# Substitutions in a minibinder against a Clostridium perfringens head-tail connector protein

The target was the head-tail connector protein of Clostridium perfringens.

Target sequence: MKINEVDINYLKQYLIIDEDDDDTLLSIILEAGKAYIENFTGQNFSYLNSKPDITIALLSLCTDLYENREFTVKDNNTNKIVNTILNMHKIDNLG

Starting binder: SKETVKEYIEGFLEIAEFILSLFLEALEEDEDGDDESREELASAFVKVIERLAKKIEELLAKQ

Every structure and every shift in binding described here came from computation, not from experiment.

## The binder's helices and the target's T24 to F40 stretch

The first variant, Y8H, was expected to leave binding about the same. Tyrosine and histidine both rested against target T24 from the binder's first helix, so either ring seemed adequate. The starting design remained the baseline.

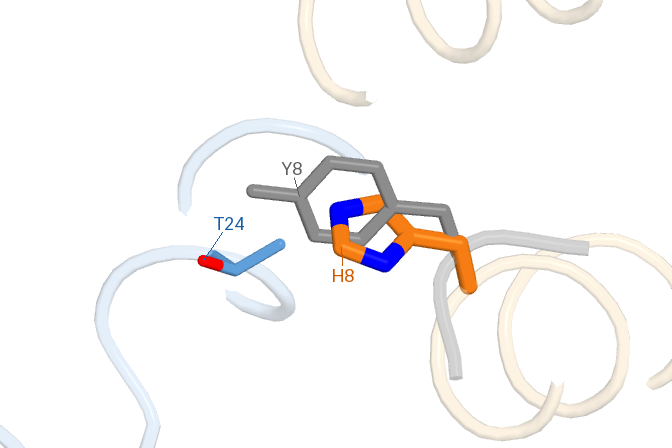
Y8H beside target T24, with the old side chain in gray, the new one in orange and target residues in blue. Only one of the repeated predictions is pictured each time, with dashes for its possible hydrogen bonds; a bond that most other predictions lack is treated as absent in the text.

K47E, in the second helix, was expected to hurt. The lysine had lain against target N39, which the glutamate only grazed. The shorter side chain may have lacked reach, and its negative charge may have suited the area around target E38 poorly.

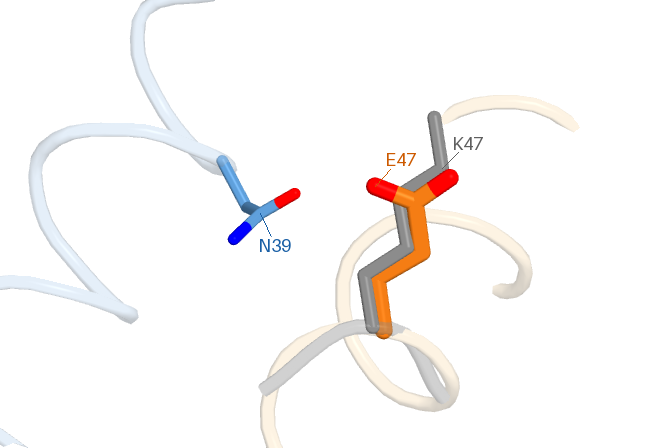
K47E and target N39.

F23R was expected to hurt badly. The phenylalanine had leaned on target Y36, and with arginine the binder could not be placed reliably. A plausible reading is that this aromatic surface favored a nonpolar partner over a charge that is costly to bury.

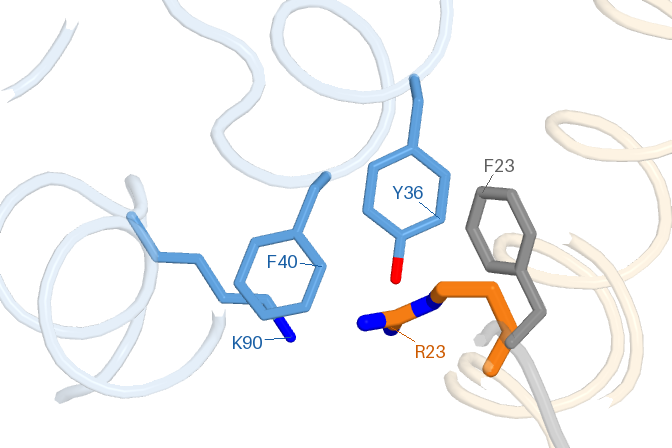
F23R with target Y36, F40 and K90.

The double substitution F18K/V48Q was expected to hurt a great deal. Binder F18 had sat against target L61, D64, L65, N68 and V73, and binder V48 against target A35 and N39. Both hydrophobic side chains became polar at once, and no dependable bound structure emerged, so this variant could not show which change mattered.

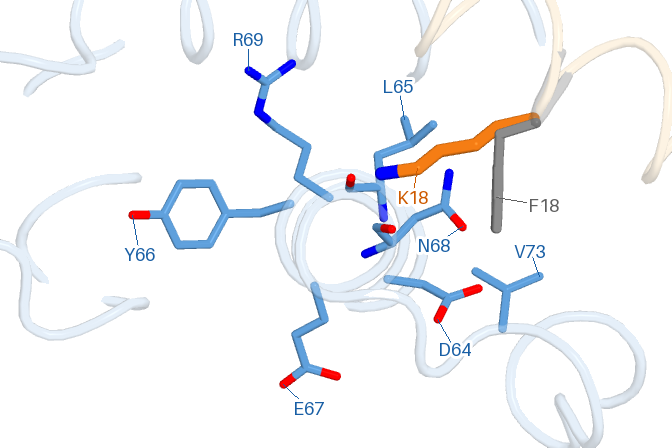
F18K laid onto the earlier design's pose, near target D64, L65, N68 and V73.

With F23L, the change was expected to hurt. Leucine still touched target Y36, as phenylalanine had, and cost less than arginine. Being hydrophobic was apparently only part of the job: a broad, flat ring may have fitted against the tyrosine better than a branched side chain.

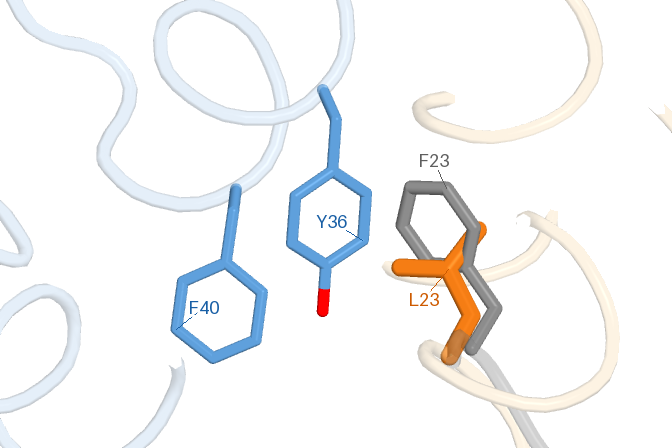
F23L with target Y36 and F40.

R51N/K55Q was expected to hurt severely. Binder R51 had formed salt bridges with target E31 and E38 while lying against A35, and binder K55 had contacted target S27 and E31. The variant had no trustworthy placement. Shorter, neutral amides probably gave up both reach and attraction to this acidic patch, though the substitutions' effects could not be separated.

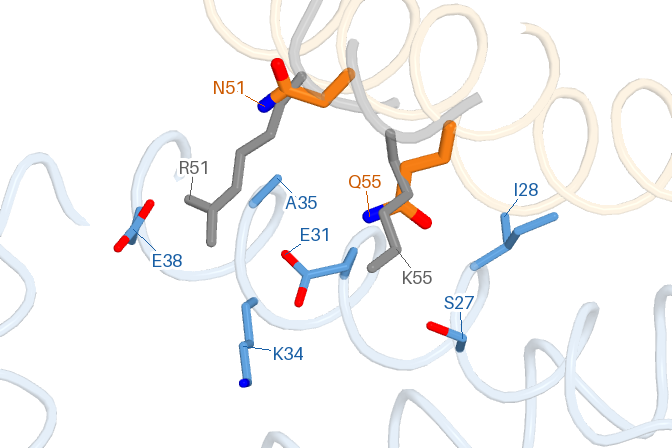
R51N/K55Q facing target S27, E31, A35 and E38.

## Around target F40, L25 and Y36

A44K was expected to help. Like the alanine, the lysine touched target N39, but it also reached the backbone of target F40 with a hydrogen bond, and binder F23 gained contact with that same phenylalanine. These gains seemingly outweighed having the positive charge of target K90 nearby. A44K was carried into the baseline.

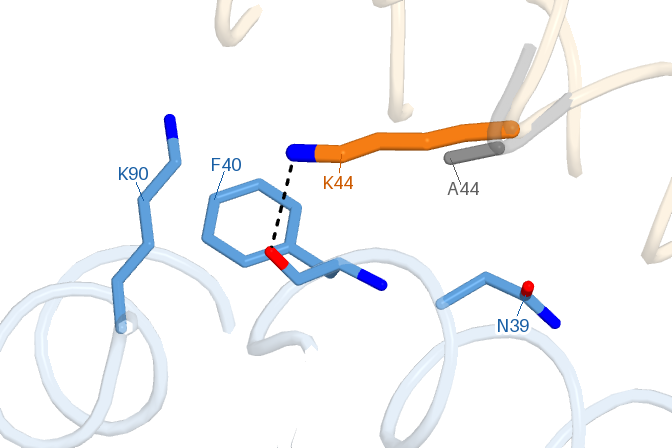
A44K with target N39, F40 and K90.

On that baseline, A26Q was expected to hurt sharply. The small alanine had rested on target F40, whereas the glutamine variant yielded no reliable complex. With no new contacts to inspect, the cause remained unclear.

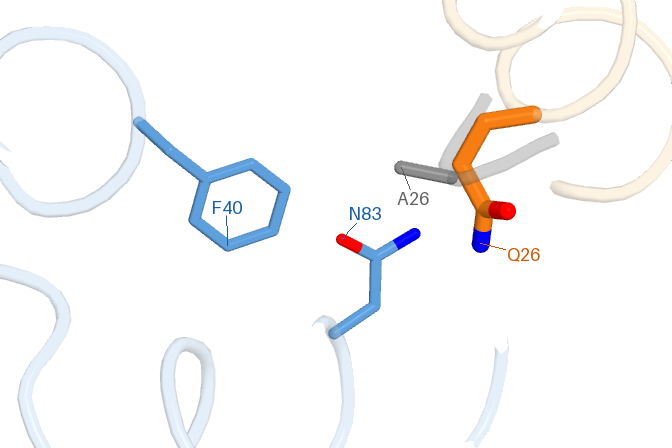
A26Q laid onto the earlier design's pose, beside target F40 and N83.

G11Q was expected to help binding. Glycine had made no lasting contact, while glutamine reached target L25. Its methylene groups could cover some of the leucine's nonpolar surface, and replacing a flexible glycine may also have steadied the first helix. The baseline became G11Q/A44K.

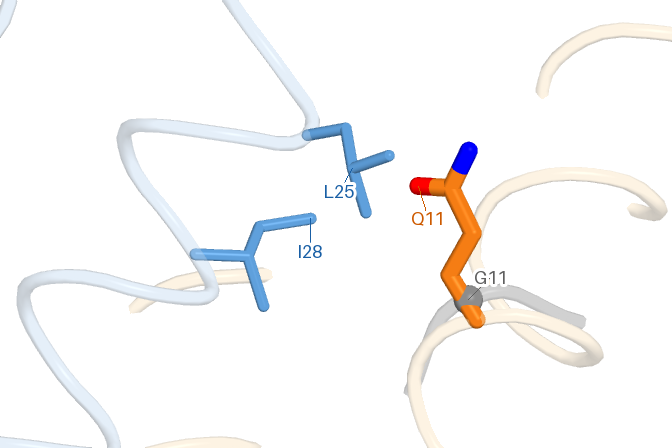
G11Q with target L25 and I28.

Next came L22V, which was expected to hurt greatly. Valine kept the leucine's contacts with target Y36 and N79 and its backbone hydrogen bond to target N83, but binder F23 lost touch with target F40. That only partly explained so large an effect. Valine is shorter and less comfortable in a helix, so it may have loosened the local fit.

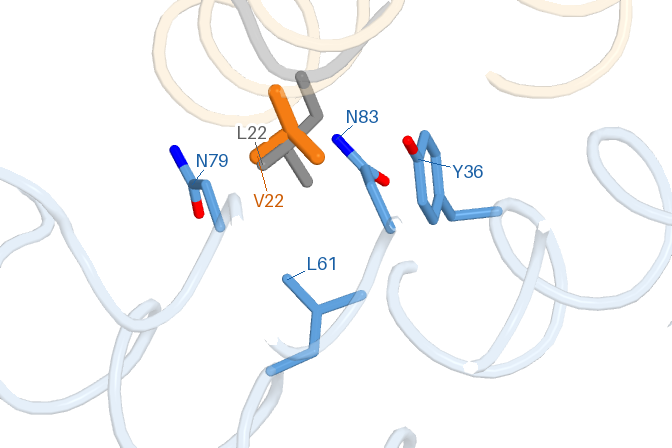
L22V among target Y36, L61, N79 and N83.

## The rim and the patch around target L65

K62A was expected to make little difference. Neither lysine nor alanine held a contact with the target from this spot near the binder's C-terminus, and the baseline stayed as it was.

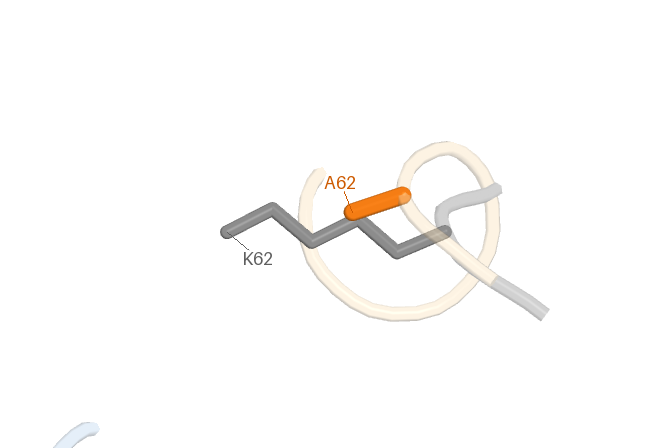
K62A, with no target residue close enough to be drawn.

No real change was expected from E14G. The glutamate's contact with target R69 disappeared, while binder F18 picked up target N68. Either these offset each other, or the arginine contact had contributed little despite the opposite charges.

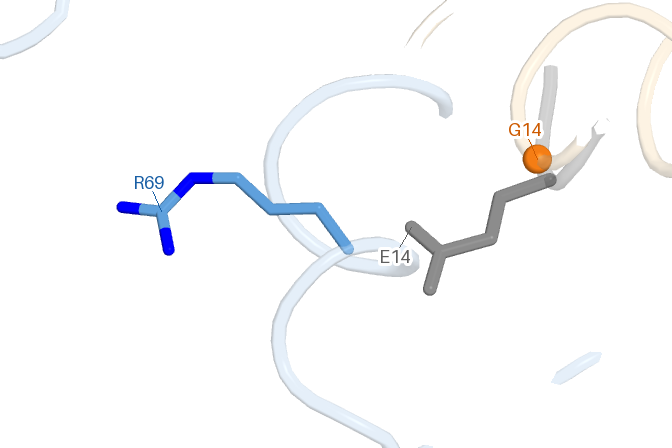
E14G and target R69.

E25Q was expected neither to help nor to hurt. Glutamate had only brushed target N76, N79 and K80, and glutamine was just as loosely associated with N79, K80 and N83. The negative charge appeared to be doing little here.

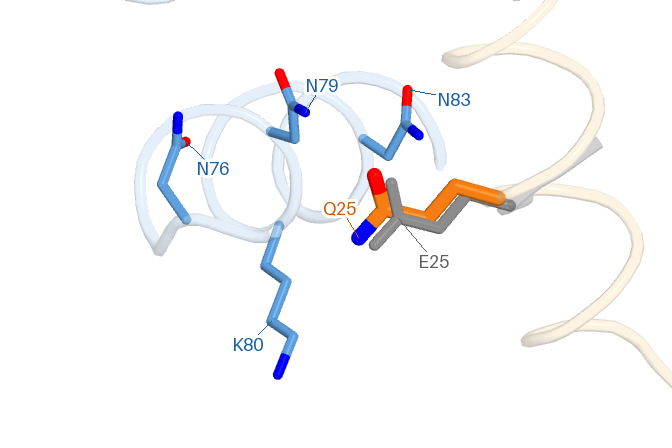
E25Q near target N76, N79, K80 and N83.

For E40Q, the expected effect was negligible. Binder position 40 had no persistent contact with the target as either an acid or an amide, which probably explained the indifference.

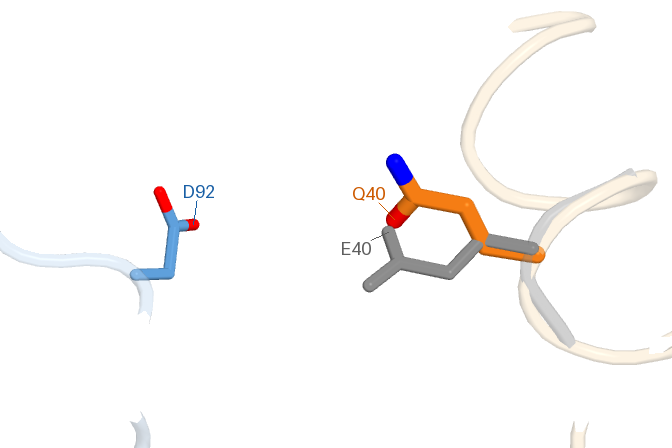
E40Q with target D92.

F18K on its own was expected to be roughly neutral. Phenylalanine had covered target L61, D64 and L65; lysine instead lay along L65 and R69 and hydrogen-bonded to the target backbone at N68 and E70. Binder I15 lost target L65, but the new polar bonds may have made up for the lost packing. This cast suspicion on V48Q in the earlier double variant, although V48Q was never tried alone and the baseline had since changed.

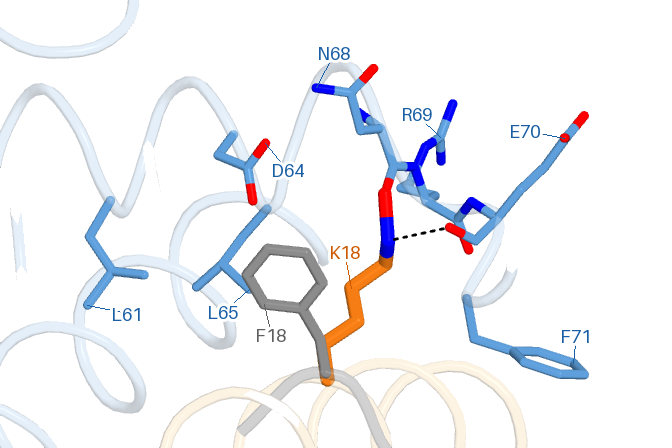
F18K with target L61, D64, L65, N68, R69 and E70.

A26H was expected to leave binding much as it was. Histidine kept the alanine's contact with target F40, and binder F18 gained target N68. Meanwhile binder I15 came away from target L65, and binder L22 lost both target N79 and its backbone hydrogen bond to target N83. A larger residue evidently could fit, though with no net benefit.

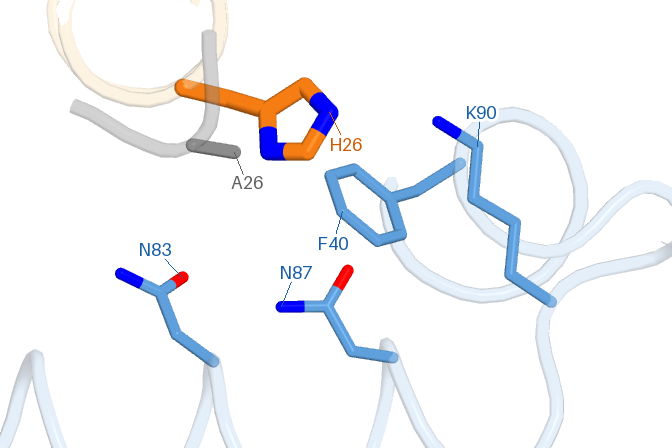
A26H with target F40, N83, N87 and K90.

Binding was expected to hold steady with E25N. The shorter amide skimmed target K74, D75 and N83 instead of N76, N79 and K80. As with glutamine, exchanging glancing contacts seemed to matter little, and G11Q/A44K remained the baseline.

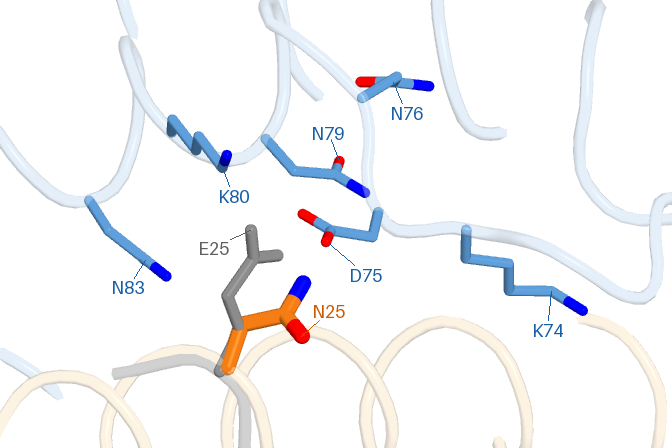
E25N near target K74, D75, N76, N79, K80 and N83.

## Target I28 and A32 and the patches flanking them

F18L/I56F was expected to hurt. Binder L18 kept target L65 and added N68 but gave up L61 and D64, while binder F56 did not maintain the isoleucine's contact with target I28. The first helix's contacts also shifted: Y8 hydrogen-bonded to target T24, E14 left target R69, I15 traded target L65 for L25, and I19 traded target Y36 for A32. The binder may have settled into a poorer fit, but neither substitution could be blamed individually.

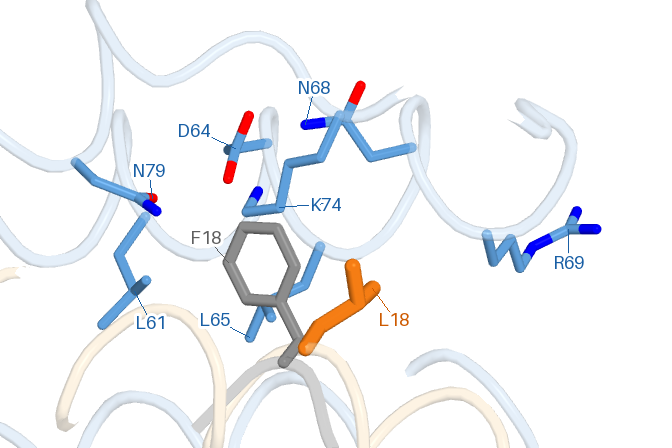
F18L with target L61, D64, L65 and N68.

A26Q/L52I was expected to help, and both substitutions were kept. Binder Q26 stayed against target F40 and added a hydrogen bond to target N87, which alanine's side chain could not make. Binder I52 retained target A32 but dropped the leucine's contact with target E31. Elsewhere, binder Y8 gained target I28 and binder L59 lost target T24. Since A26Q had fared so poorly before, its effect presumably depended on context, perhaps on L52I or on the G11Q added in between. Neither member of the pair could take the credit alone.

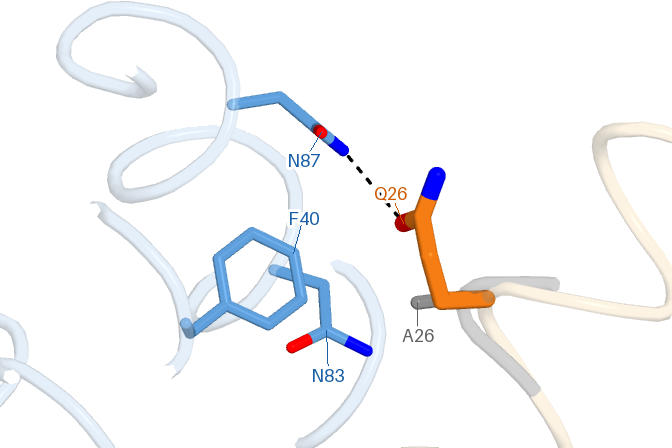
A26Q with target F40, N83 and N87.

## The interface as a whole

The best design overall was G11Q/A26Q/A44K/L52I. Together these substitutions were expected to help greatly relative to the start, and the interface was modelled with confidence.

Final binder: SKETVKEYIEQFLEIAEFILSLFLEQLEEDEDGDDESREELASKFVKVIERIAKKIEELLAKQ

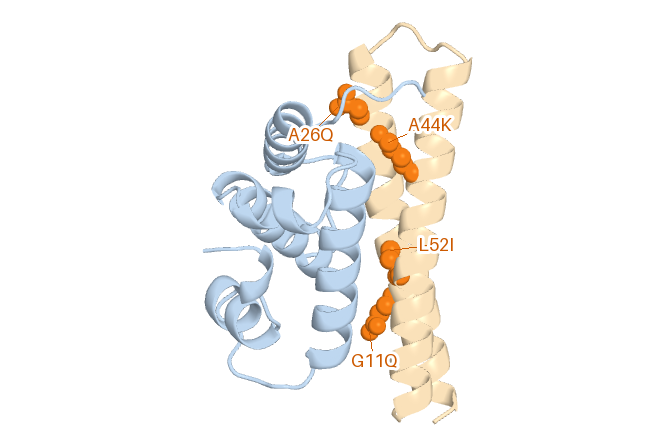
The final complex, with the target in pale blue, the binder in pale orange and side chains that differ from the start as orange spheres.

The predictions favored a binder that laid nonpolar side chains along the target's I28 to F40 stretch. The clearest preferences were opposite target Y36, where binder position 23 did best with phenylalanine and position 22 with leucine. Binder I15, I19, V48, I52 and I56 completed that surface, although none was tested alone.

Around this core, the predictions favored long, positive side chains on the second helix: K44 reaching the target F40 backbone, K47 beside target N39, and the R51 and K55 pair over the acidic patch at target E31. They also favored glutamine at binder position 11, against target L25, and at position 26, toward target N87, the latter only alongside Q11 and I52. Binder position 18 accepted phenylalanine or lysine, and positions 8, 14, 25, 40 and 62 tolerated what was tried.

The changes to avoid, by these predictions, were replacing the ring of binder F23, shortening L22 to valine, reversing the charge of K47, neutralizing R51 and K55 together, and the combinations F18K/V48Q and F18L/I56F.